# Editing a Minibinder Against a Nucleotidyltransferase Domain

The target is the polymerase nucleotidyl transferase domain-containing protein from unclassified Elusimicrobiota, possibly one domain of the full protein.

Target sequence: MSKKINRKIKQYLKEINSLLPIKYAYVFGSYMNKHYDPLASDIDIAIFSNTINIKNRHDYTKMCIKSIFKYHLDIQPLLFNTRDLVATGNTFIEQEIKTRGHKIWG

Starting minibinder sequence: MDEKKKELVARIIRQIIKEQKSFKEKIEKYKKNKDGKVTPDTKKIFVQSFFDKVDAMEDILKQ

In silico complex, binder last:
């Protein structure tokens, strides 16, 4: 993984953290591939926060997306409540995020 | 419309096209990884993310 791109991801997360407290964040998906191409590939980021619930997830997701345009990266944020990280039965979180992903915050 | 707004509009259009392509690729990728099956949980996550992104881009254009 590129050190320069990871630094930009952490700058992005620092900005988001000022608006939405981040407990943990993981990069996953195609960014984990050795042939990552920033012009064609997404940077999938799973953000876990104690603040997120079903009623506010949409508005916080929009805030996260609006902040992306200054970074010139195709960041794809997904927002979860922190409890979802330890909940059983969510195979997407267990396999794609926890097992195949990389913790970049927290 | 000034040049800064034209550039923002062009960037948003390119992002929407990229998001449509990315959405299709993610569904196909997870289908292969799950024995040709995409779980409702996975589909819900990507569908919601796509619509949230479209809504955010629309809000930016209204500014």
């Amino acid at each position: 993984m590129s050190k320069k791109i990871n630094r930009k991801i952490k700058q992005y997360l620092k900005e988001i953290n000022s608006l939405l407290p981040i407990k943990y964040a993981y990069v996953f998906g195609s960014y984990m591939n050795k042939h990552y191409d920033p012009l064609a590939s997404d940077i999938d980021i799973a953000i876990f926060s104690n603040t997120i619930n079903i009623k506010n997830r949409h508005d916080y997701t929009k805030m996260c997306i609006k902040s992306i345009f200054k970074y010139h990266l195709d960041i794809q944020p997904l927002l979860f409540n922190t409890r979802d990280l330890v909940a059983t039965g969510n195979t997407f979180i267990e396999q794609e995020i926890k097992t195949r992903g990389h913790k970049i915050w927290g | 419309m000034d040049e800064k707004k034209k550039e923002l509009v062009a960037r948003i259009i390119r992002q929407i096209i990229k998001e449509q392509k990315s959405f299709k690729e993610k569904i196909e990728k997870y289908k292969k990884n799950k024995d040709g099956k995409v779980t409702p949980d996975t589909k819900k996550i990507f569908v919601q993310s796509f619509f949230d992104k479209v809504d955010a881009m629309e809000d930016i254009l209204k500014q």

Every structure and every binding outcome below is computed by a model; none has been measured.

## Candidate 1: I45V

Predicted outcome of I45V: it leaves the complex with the target unchanged. Residue 45 sits on the binder's helix 2, where Ile45 packs against the target's Leu78, Phe80 and Phe92. Val45 keeps only Phe80. The replacement stays hydrophobic, which may be why the smaller side chain costs so little. The working design keeps Ile45.

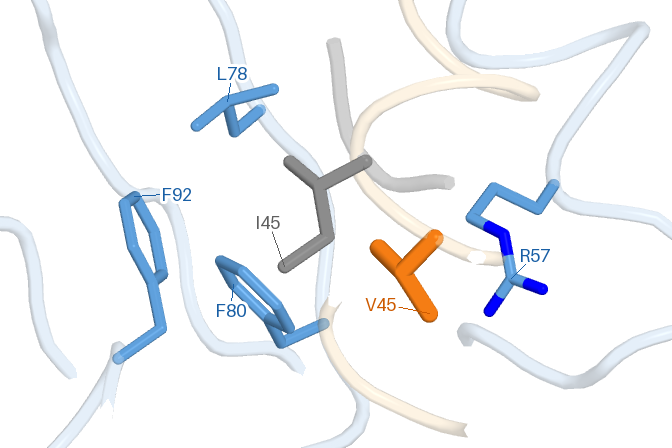
Close-up of I45V, with the old side chain in gray, the new one in orange and the target's Arg57, Leu78, Phe80 and Phe92 in blue. Each close-up shows one of several predicted models, with close polar atoms joined by dashes; the text follows the consensus of the predictions, so the two can differ.

## Candidate 2: K18N + D52E

K18N + D52E is predicted to leave the binder's hold on the target as it was. On helix 1, Lys18 forms a salt bridge with the target's Asp74; on helix 2, Asp52 hydrogen-bonds to His58 and also touches Thr61. The model places neither Asn18 nor Glu52 with confidence, so the contacts do not explain the even result. Neither replacement is carried forward.

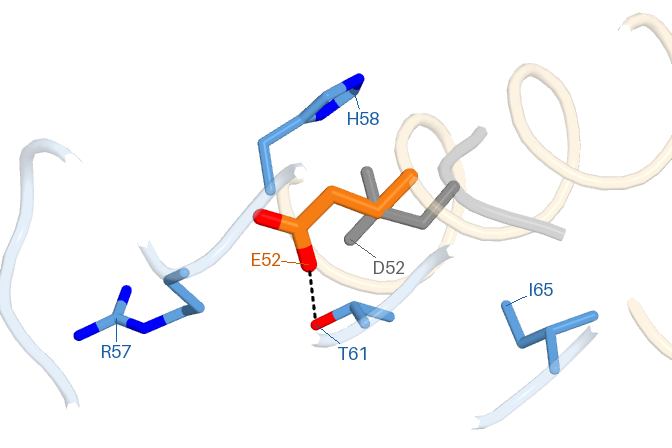
Close-up of D52E, with the target's Arg57, His58, Thr61 and Ile65.

## Candidate 3: Y30V

Y30V likely leaves complex formation unaffected. Tyr30, on helix 1, lies against the target's Phe92 and Glu96. Val30 has no reliably modelled position, so its contacts are unknown rather than shown to be absent. Valine lacks both the ring and the hydroxyl, yet the prediction registers no clear cost. Tyr30 stays in the working design.

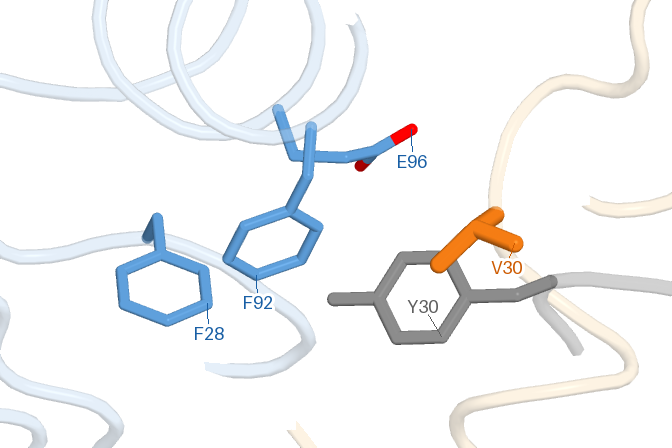
Close-up of Y30V, with the target's Phe28, Phe92 and Glu96.

## Candidate 4: D59Q

The predicted verdict on D59Q is unchanged binding. Asp59, on helix 2, forms salt bridges with the target's Lys62 and Lys66. Gln59 is neutral, so it gives up both, but it still packs on Lys66 and hydrogen-bonds to it. That remaining polar contact may offset part of the lost charge pairing. The working design retains Asp59.

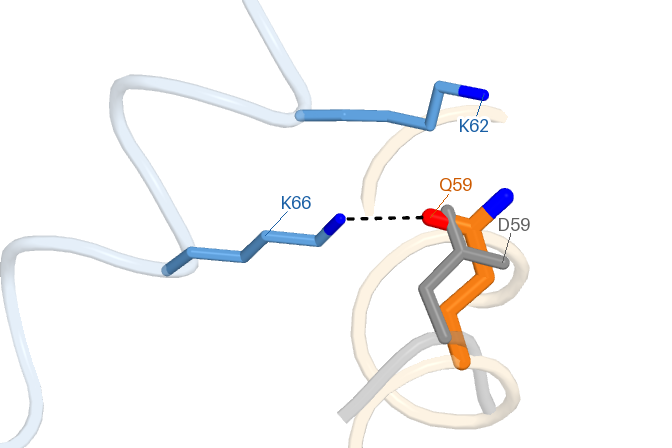
Close-up of D59Q, with the target's Lys62 and Lys66.

## Candidate 5: K18R

Summary for K18R: a neutral change, as modelled. This replacement on helix 1 swaps one positive side chain for another. Arg18 keeps the salt bridge with the target's Asp74 and adds packing on Ala40. Since the charge is the same before and after, an even result is unsurprising. Lys18 remains.

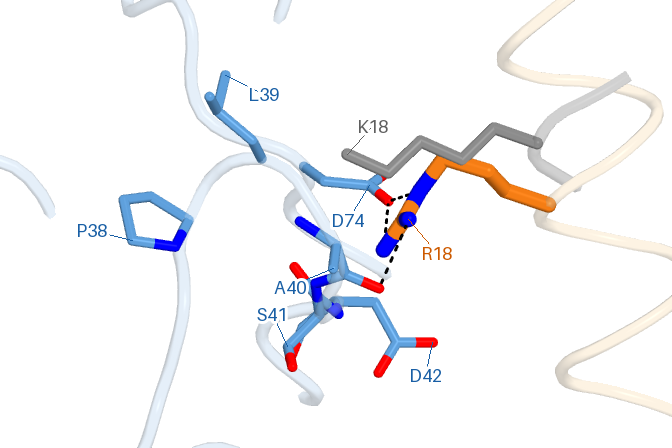
Close-up of K18R, with the target's Pro38, Leu39, Ala40, Ser41, Asp42 and Asp74.

## Candidate 6: E19Q + D52S

Predicted outcome of E19Q + D52S: it stabilizes the complex with the target. On helix 1, Glu19 hydrogen-bonds to the target's Gln76 but holds its negative charge close to Asp74. Gln19 keeps the hydrogen bond without the charge, so relief of repulsion may contribute. On helix 2, Ser52 keeps the hydrogen bond to His58 and the contact with Thr61, losing only the packing on His58. Nearby, the binder's Lys18 gains contacts with Ala40 and Ser41. The two replacements were made together, so their shares cannot be separated. Both enter the working design.

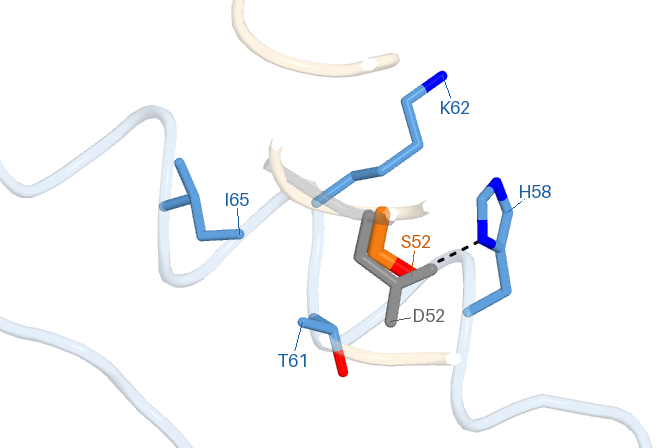
Close-up of D52S, with the target's His58, Thr61, Lys62 and Ile65.

## Candidate 7: Q15N + F46D

Q15N + F46D is predicted to leave the binder's hold on the target far looser. Gln15, on helix 1, makes only marginal contact with the target's Phe69 and Asp74. Phe46, on helix 2, packs on Leu78 and Phe92. Neither new side chain is placed confidently. A charged aspartate is a poor substitute for an aromatic ring beside hydrophobic residues, a likely factor here, though the pair was not tested apart. Gln15 and Phe46 both stay.

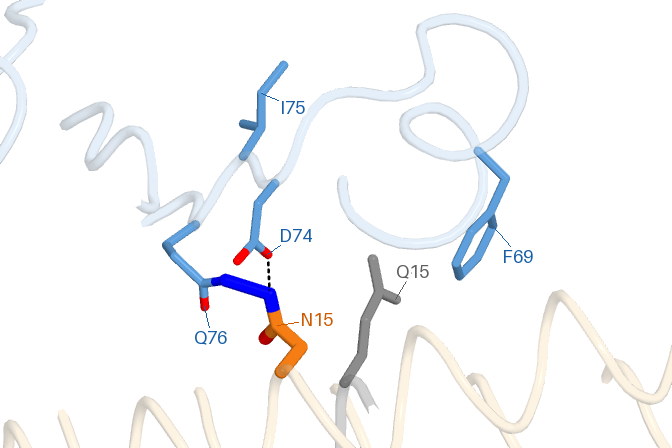
Close-up of Q15N, with the target's Phe69, Asp74, Ile75 and Gln76.

## Candidate 8: I12L

I12L likely leaves complex formation unaffected. Ile12, on helix 1, packs on the target's Phe69, and so does Leu12. The two side chains are similar in size and equally hydrophobic, which fits the result. The binder's Lys18 loses its contacts with Ala40 and Ser41 in this model, without a clear predicted penalty. Ile12 is kept.

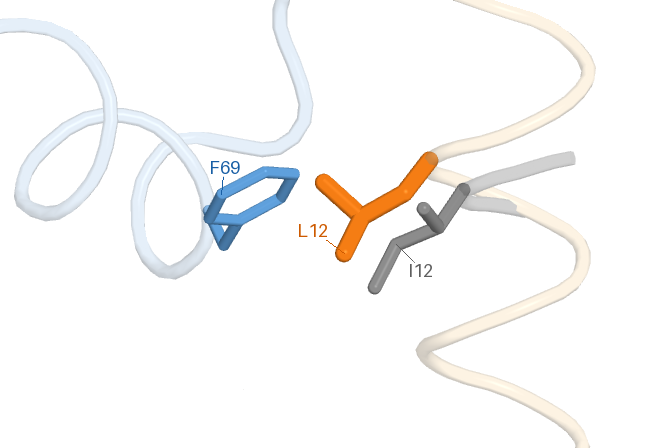
Close-up of I12L, with the target's Phe69.

## Candidate 9: L8F + G36F + I45T

The predicted verdict on L8F + G36F + I45T is unchanged binding. On helix 1, Phe8 keeps Leu8's contact with the target's Phe69 and adds Ile65. At the start of helix 2, Phe36 packs on Thr91, where Gly36 had only slight contact. Further along that helix, Thr45 still meets Phe80 and also reaches Leu78. Elsewhere, Ile12 loses Phe69 and Lys18 loses Ser41. These gains and losses may offset one another, but the combined test cannot show how. None of the three is adopted.

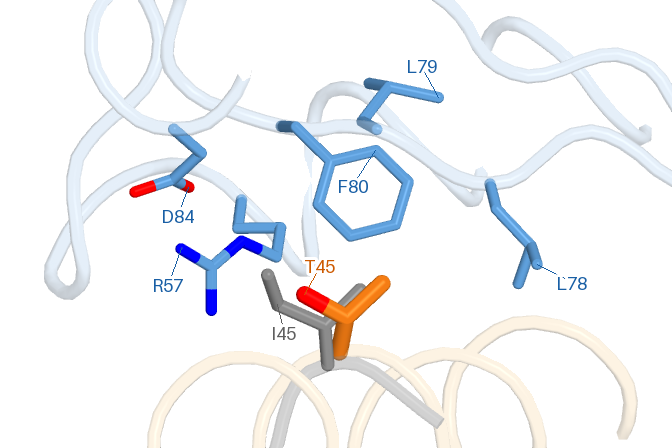
Close-up of I45T, with the target's Arg57, Leu78, Leu79, Phe80 and Asp84.

## Candidate 10: T42V

Summary for T42V: an improvement, by prediction. Thr42, on helix 2, hydrogen-bonds to the target's Asn90 and packs on Phe92. Val42 gives up the hydrogen bond, keeps Phe92 and adds Phe80. Valine's purely hydrophobic side chain probably suits these two aromatic rings better. Other contacts shift too, with the binder's Lys53 losing its hydrogen bond to Gln76. Val42 joins the working design.

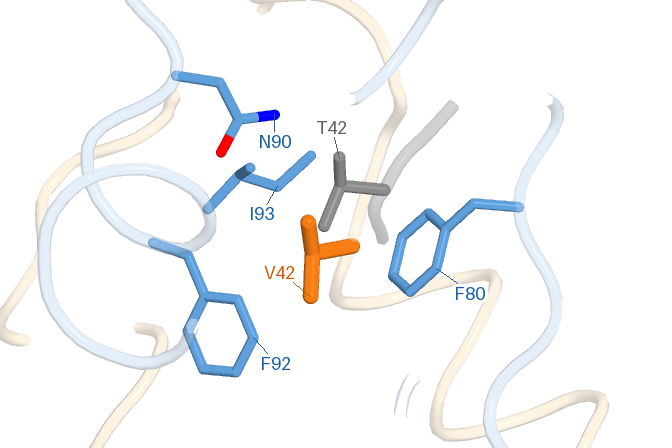
Close-up of T42V, with the target's Phe80, Asn90, Phe92 and Ile93.

## Candidate 11: Q15L

Predicted outcome of Q15L: it stabilizes the complex with the target. On helix 1, Gln15 packs on the target's Asp74. Leu15 keeps that contact and adds Gln76, to which the binder's backbone at this position also hydrogen-bonds. The greater hydrophobicity of leucine may help, but the whole binder shifts in the model, so the gain cannot be pinned on this side chain alone. Arg14 now forms a salt bridge with Asp74, while Lys18 gives up its packing there. Leu15 is carried forward.

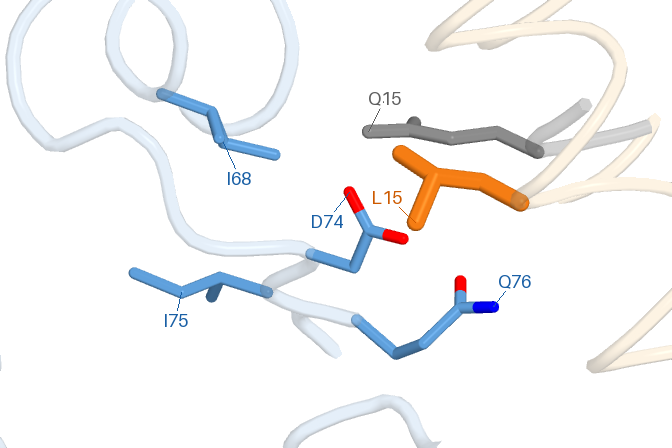
Close-up of Q15L, the old binder laid onto the new pose, with the target's Ile68, Asp74, Ile75 and Gln76.

## Candidate 12: A56V

A56V is predicted to leave the binder's hold on the target tighter. Ala56, on helix 2, touches only the target's Lys66. Val56 reaches Lys62, Ile65, Lys66 and Phe69. The larger hydrophobic side chain probably fills space that alanine leaves open. Ser52 and Asp59 each lose packing on Lys62, evidently an affordable price. Val56 becomes part of the working design.

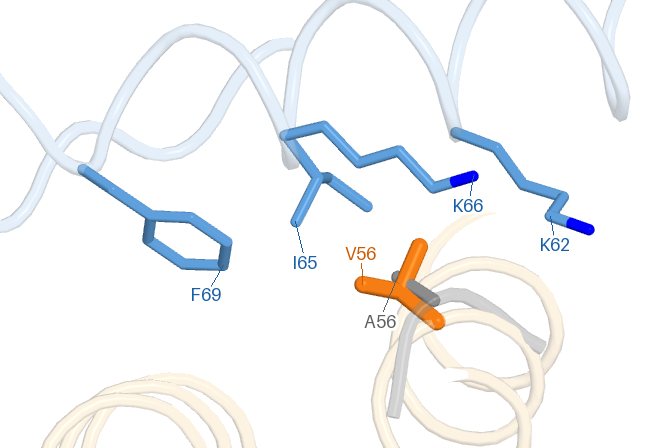
Close-up of A56V, with the target's Lys62, Ile65, Lys66 and Phe69.

## Candidate 13: K37R

K37R likely leaves complex formation unaffected. Lys37, near the start of helix 2, has only marginal contact with the target's Gly89 and Thr91. Arg37 is just as peripheral, grazing Thr91 and Phe92. With the charge preserved and little contact either way, there is small reason to expect a difference. Lys37 stays.

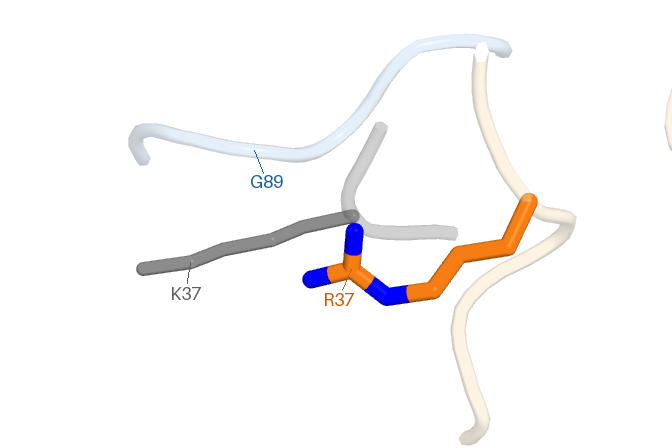
Close-up of K37R, the old binder laid onto the new pose, with the target's Gly89.

## Candidate 14: L8R + K26Y

The predicted verdict on L8R + K26Y is improved binding. Both positions are on helix 1. Arg8 keeps Leu8's packing on the target's Phe69. Tyr26 keeps Lys26's contact with Phe92 and adds Glu96. An aromatic ring is a natural partner for Phe92, so Tyr26 may well contribute, but the test does not separate it from Arg8. Both replacements are kept.

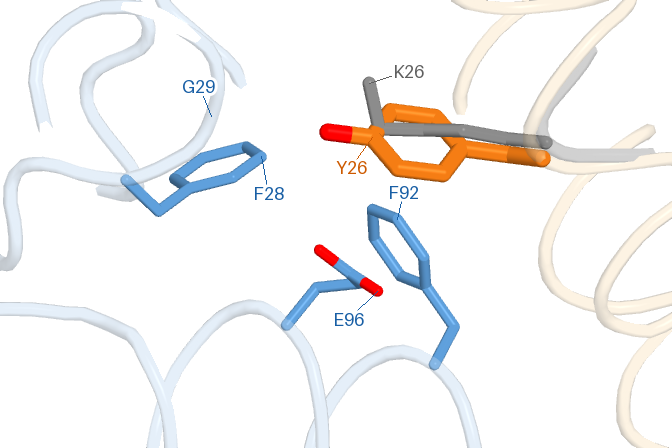
Close-up of K26Y, with the target's Phe28, Gly29, Phe92 and Glu96.

## Candidate 15: I60V

Summary for I60V: a neutral change, as modelled. Ile60, near the end of helix 2, packs on the target's Phe69, and Val60 does the same. Both side chains are hydrophobic, and the slightly smaller one appears sufficient for this contact. The working design keeps Ile60.

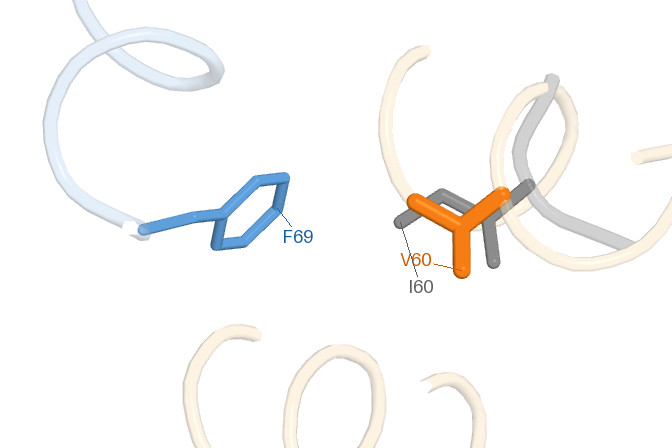
Close-up of I60V, with the target's Phe69.

## Candidate 16: S52Q

Predicted outcome of S52Q: it leaves the complex with the target unchanged. On helix 2, Ser52 hydrogen-bonds to the target's His58 and packs on Thr61. Gln52 loses the hydrogen bond but packs on both residues. Its greater length may compensate for the lost polar contact. Tyr30 also loses Thr91 and Phe92 in this model. Ser52 remains.

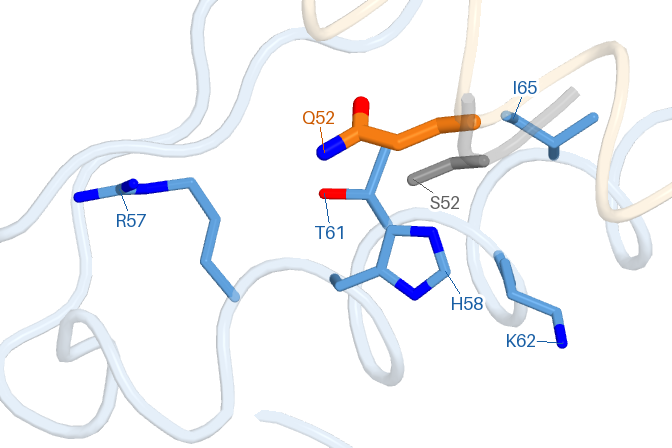
Close-up of S52Q, with the target's Arg57, His58, Thr61, Lys62 and Ile65.

## Candidate 17: N33L + P40K + D41Q

N33L + P40K + D41Q is predicted to leave the binder's hold on the target tighter. Residue 33, at the end of helix 1, and residue 40, on helix 2, have no steady target contact before or after. Asp41, also on helix 2, packs on and hydrogen-bonds to the target's Asn90. Gln41's side chain instead hydrogen-bonds to the backbone of Gly89, Thr91 and Phe92. That new polar network is the most visible candidate cause, but the three replacements were not isolated. All of them are carried forward.

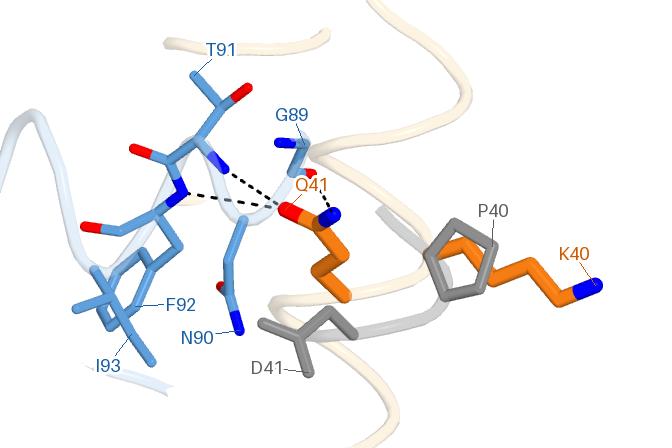
Close-up of D41Q and P40K, with the target's Gly89, Asn90, Thr91, Phe92 and Ile93.

## Candidate 18: I60V, in the updated working design

I60V likely leaves complex formation unaffected here too. In the new background, Ile60 and Val60 again both pack on the target's Phe69. Around them, the binder's Arg11 gains a hydrogen bond to the backbone of Ile68 and loses its packing on Phe69. Preserved hydrophobic contact remains the simplest reading. Ile60 stays.

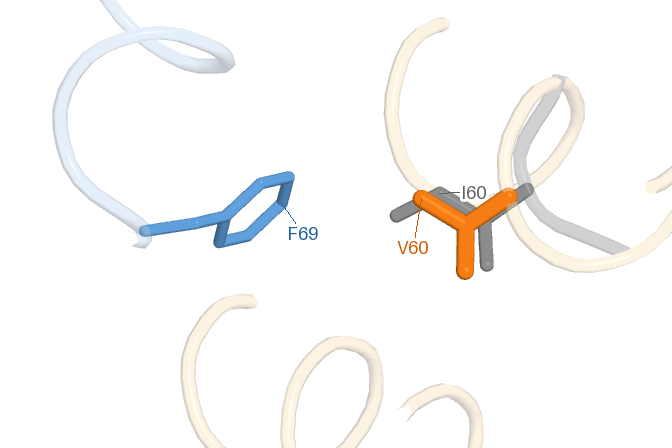
Close-up of I60V, with the target's Phe69.

## The final design

The best design is the one reached with N33L + P40K + D41Q. It also carries L8R, Q15L, E19Q, K26Y, T42V, D52S and A56V, and its predicted binding is far better than that of the starting design.

Final minibinder sequence: MDEKKKERVARIIRLIIKQQKSFKEYIEKYKKLKDGKVTKQVKKIFVQSFFSKVDVMEDILKQ

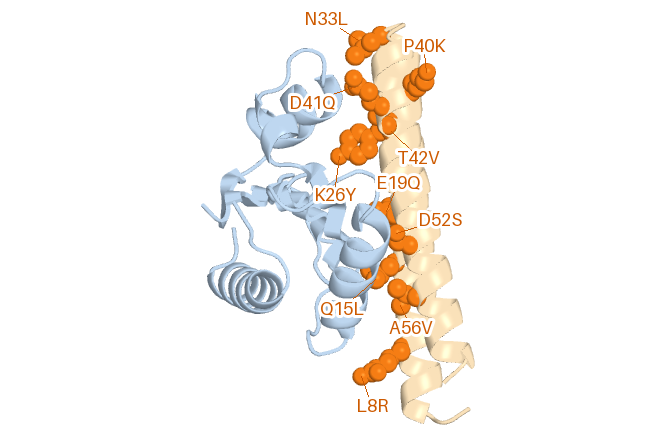
The whole final complex, with the target in pale blue, the binder in pale orange and the side chains that differ from the start as orange spheres.

## What this target wants from a binder

The predictions favor two helices that cover the target's hydrophobic residues and answer the charges around them. On helix 2, positions 42, 45 and 46 face Phe92, with Leu78 and Phe80 close by. Hydrophobic side chains suit them: T42V helps on its own, while Ile45 tolerates valine. Avoid a charge at position 46; F46D belongs to the one strongly unfavorable pair, although Q15N came with it.

Positions 56 and 60 serve the patch around Ile65 and Phe69. Valine beats alanine at 56, whereas valine and isoleucine look interchangeable at 60. On helix 1, Ile12 and Arg8 also meet Phe69, and leucine works equally well at 12.

Near the target's Asp74, the predictions favor leucine at 15, positive charge at 14 and 18, and no negative charge at 19. The case against Glu19 is provisional, because E19Q was tested with D52S. Tyrosine at 26 looks suited to Phe92 and Glu96, with the similar caveat that L8R accompanied it.

Toward Lys62 and Lys66, acidic Asp55 and Asp59 make sensible partners, though glutamine at 59 is predicted to do about as well. At position 52, a small polar serine is a reasonable choice, but not a proven requirement. At 41, glutamine can reach the target's backbone, with its own share of the gain still unresolved.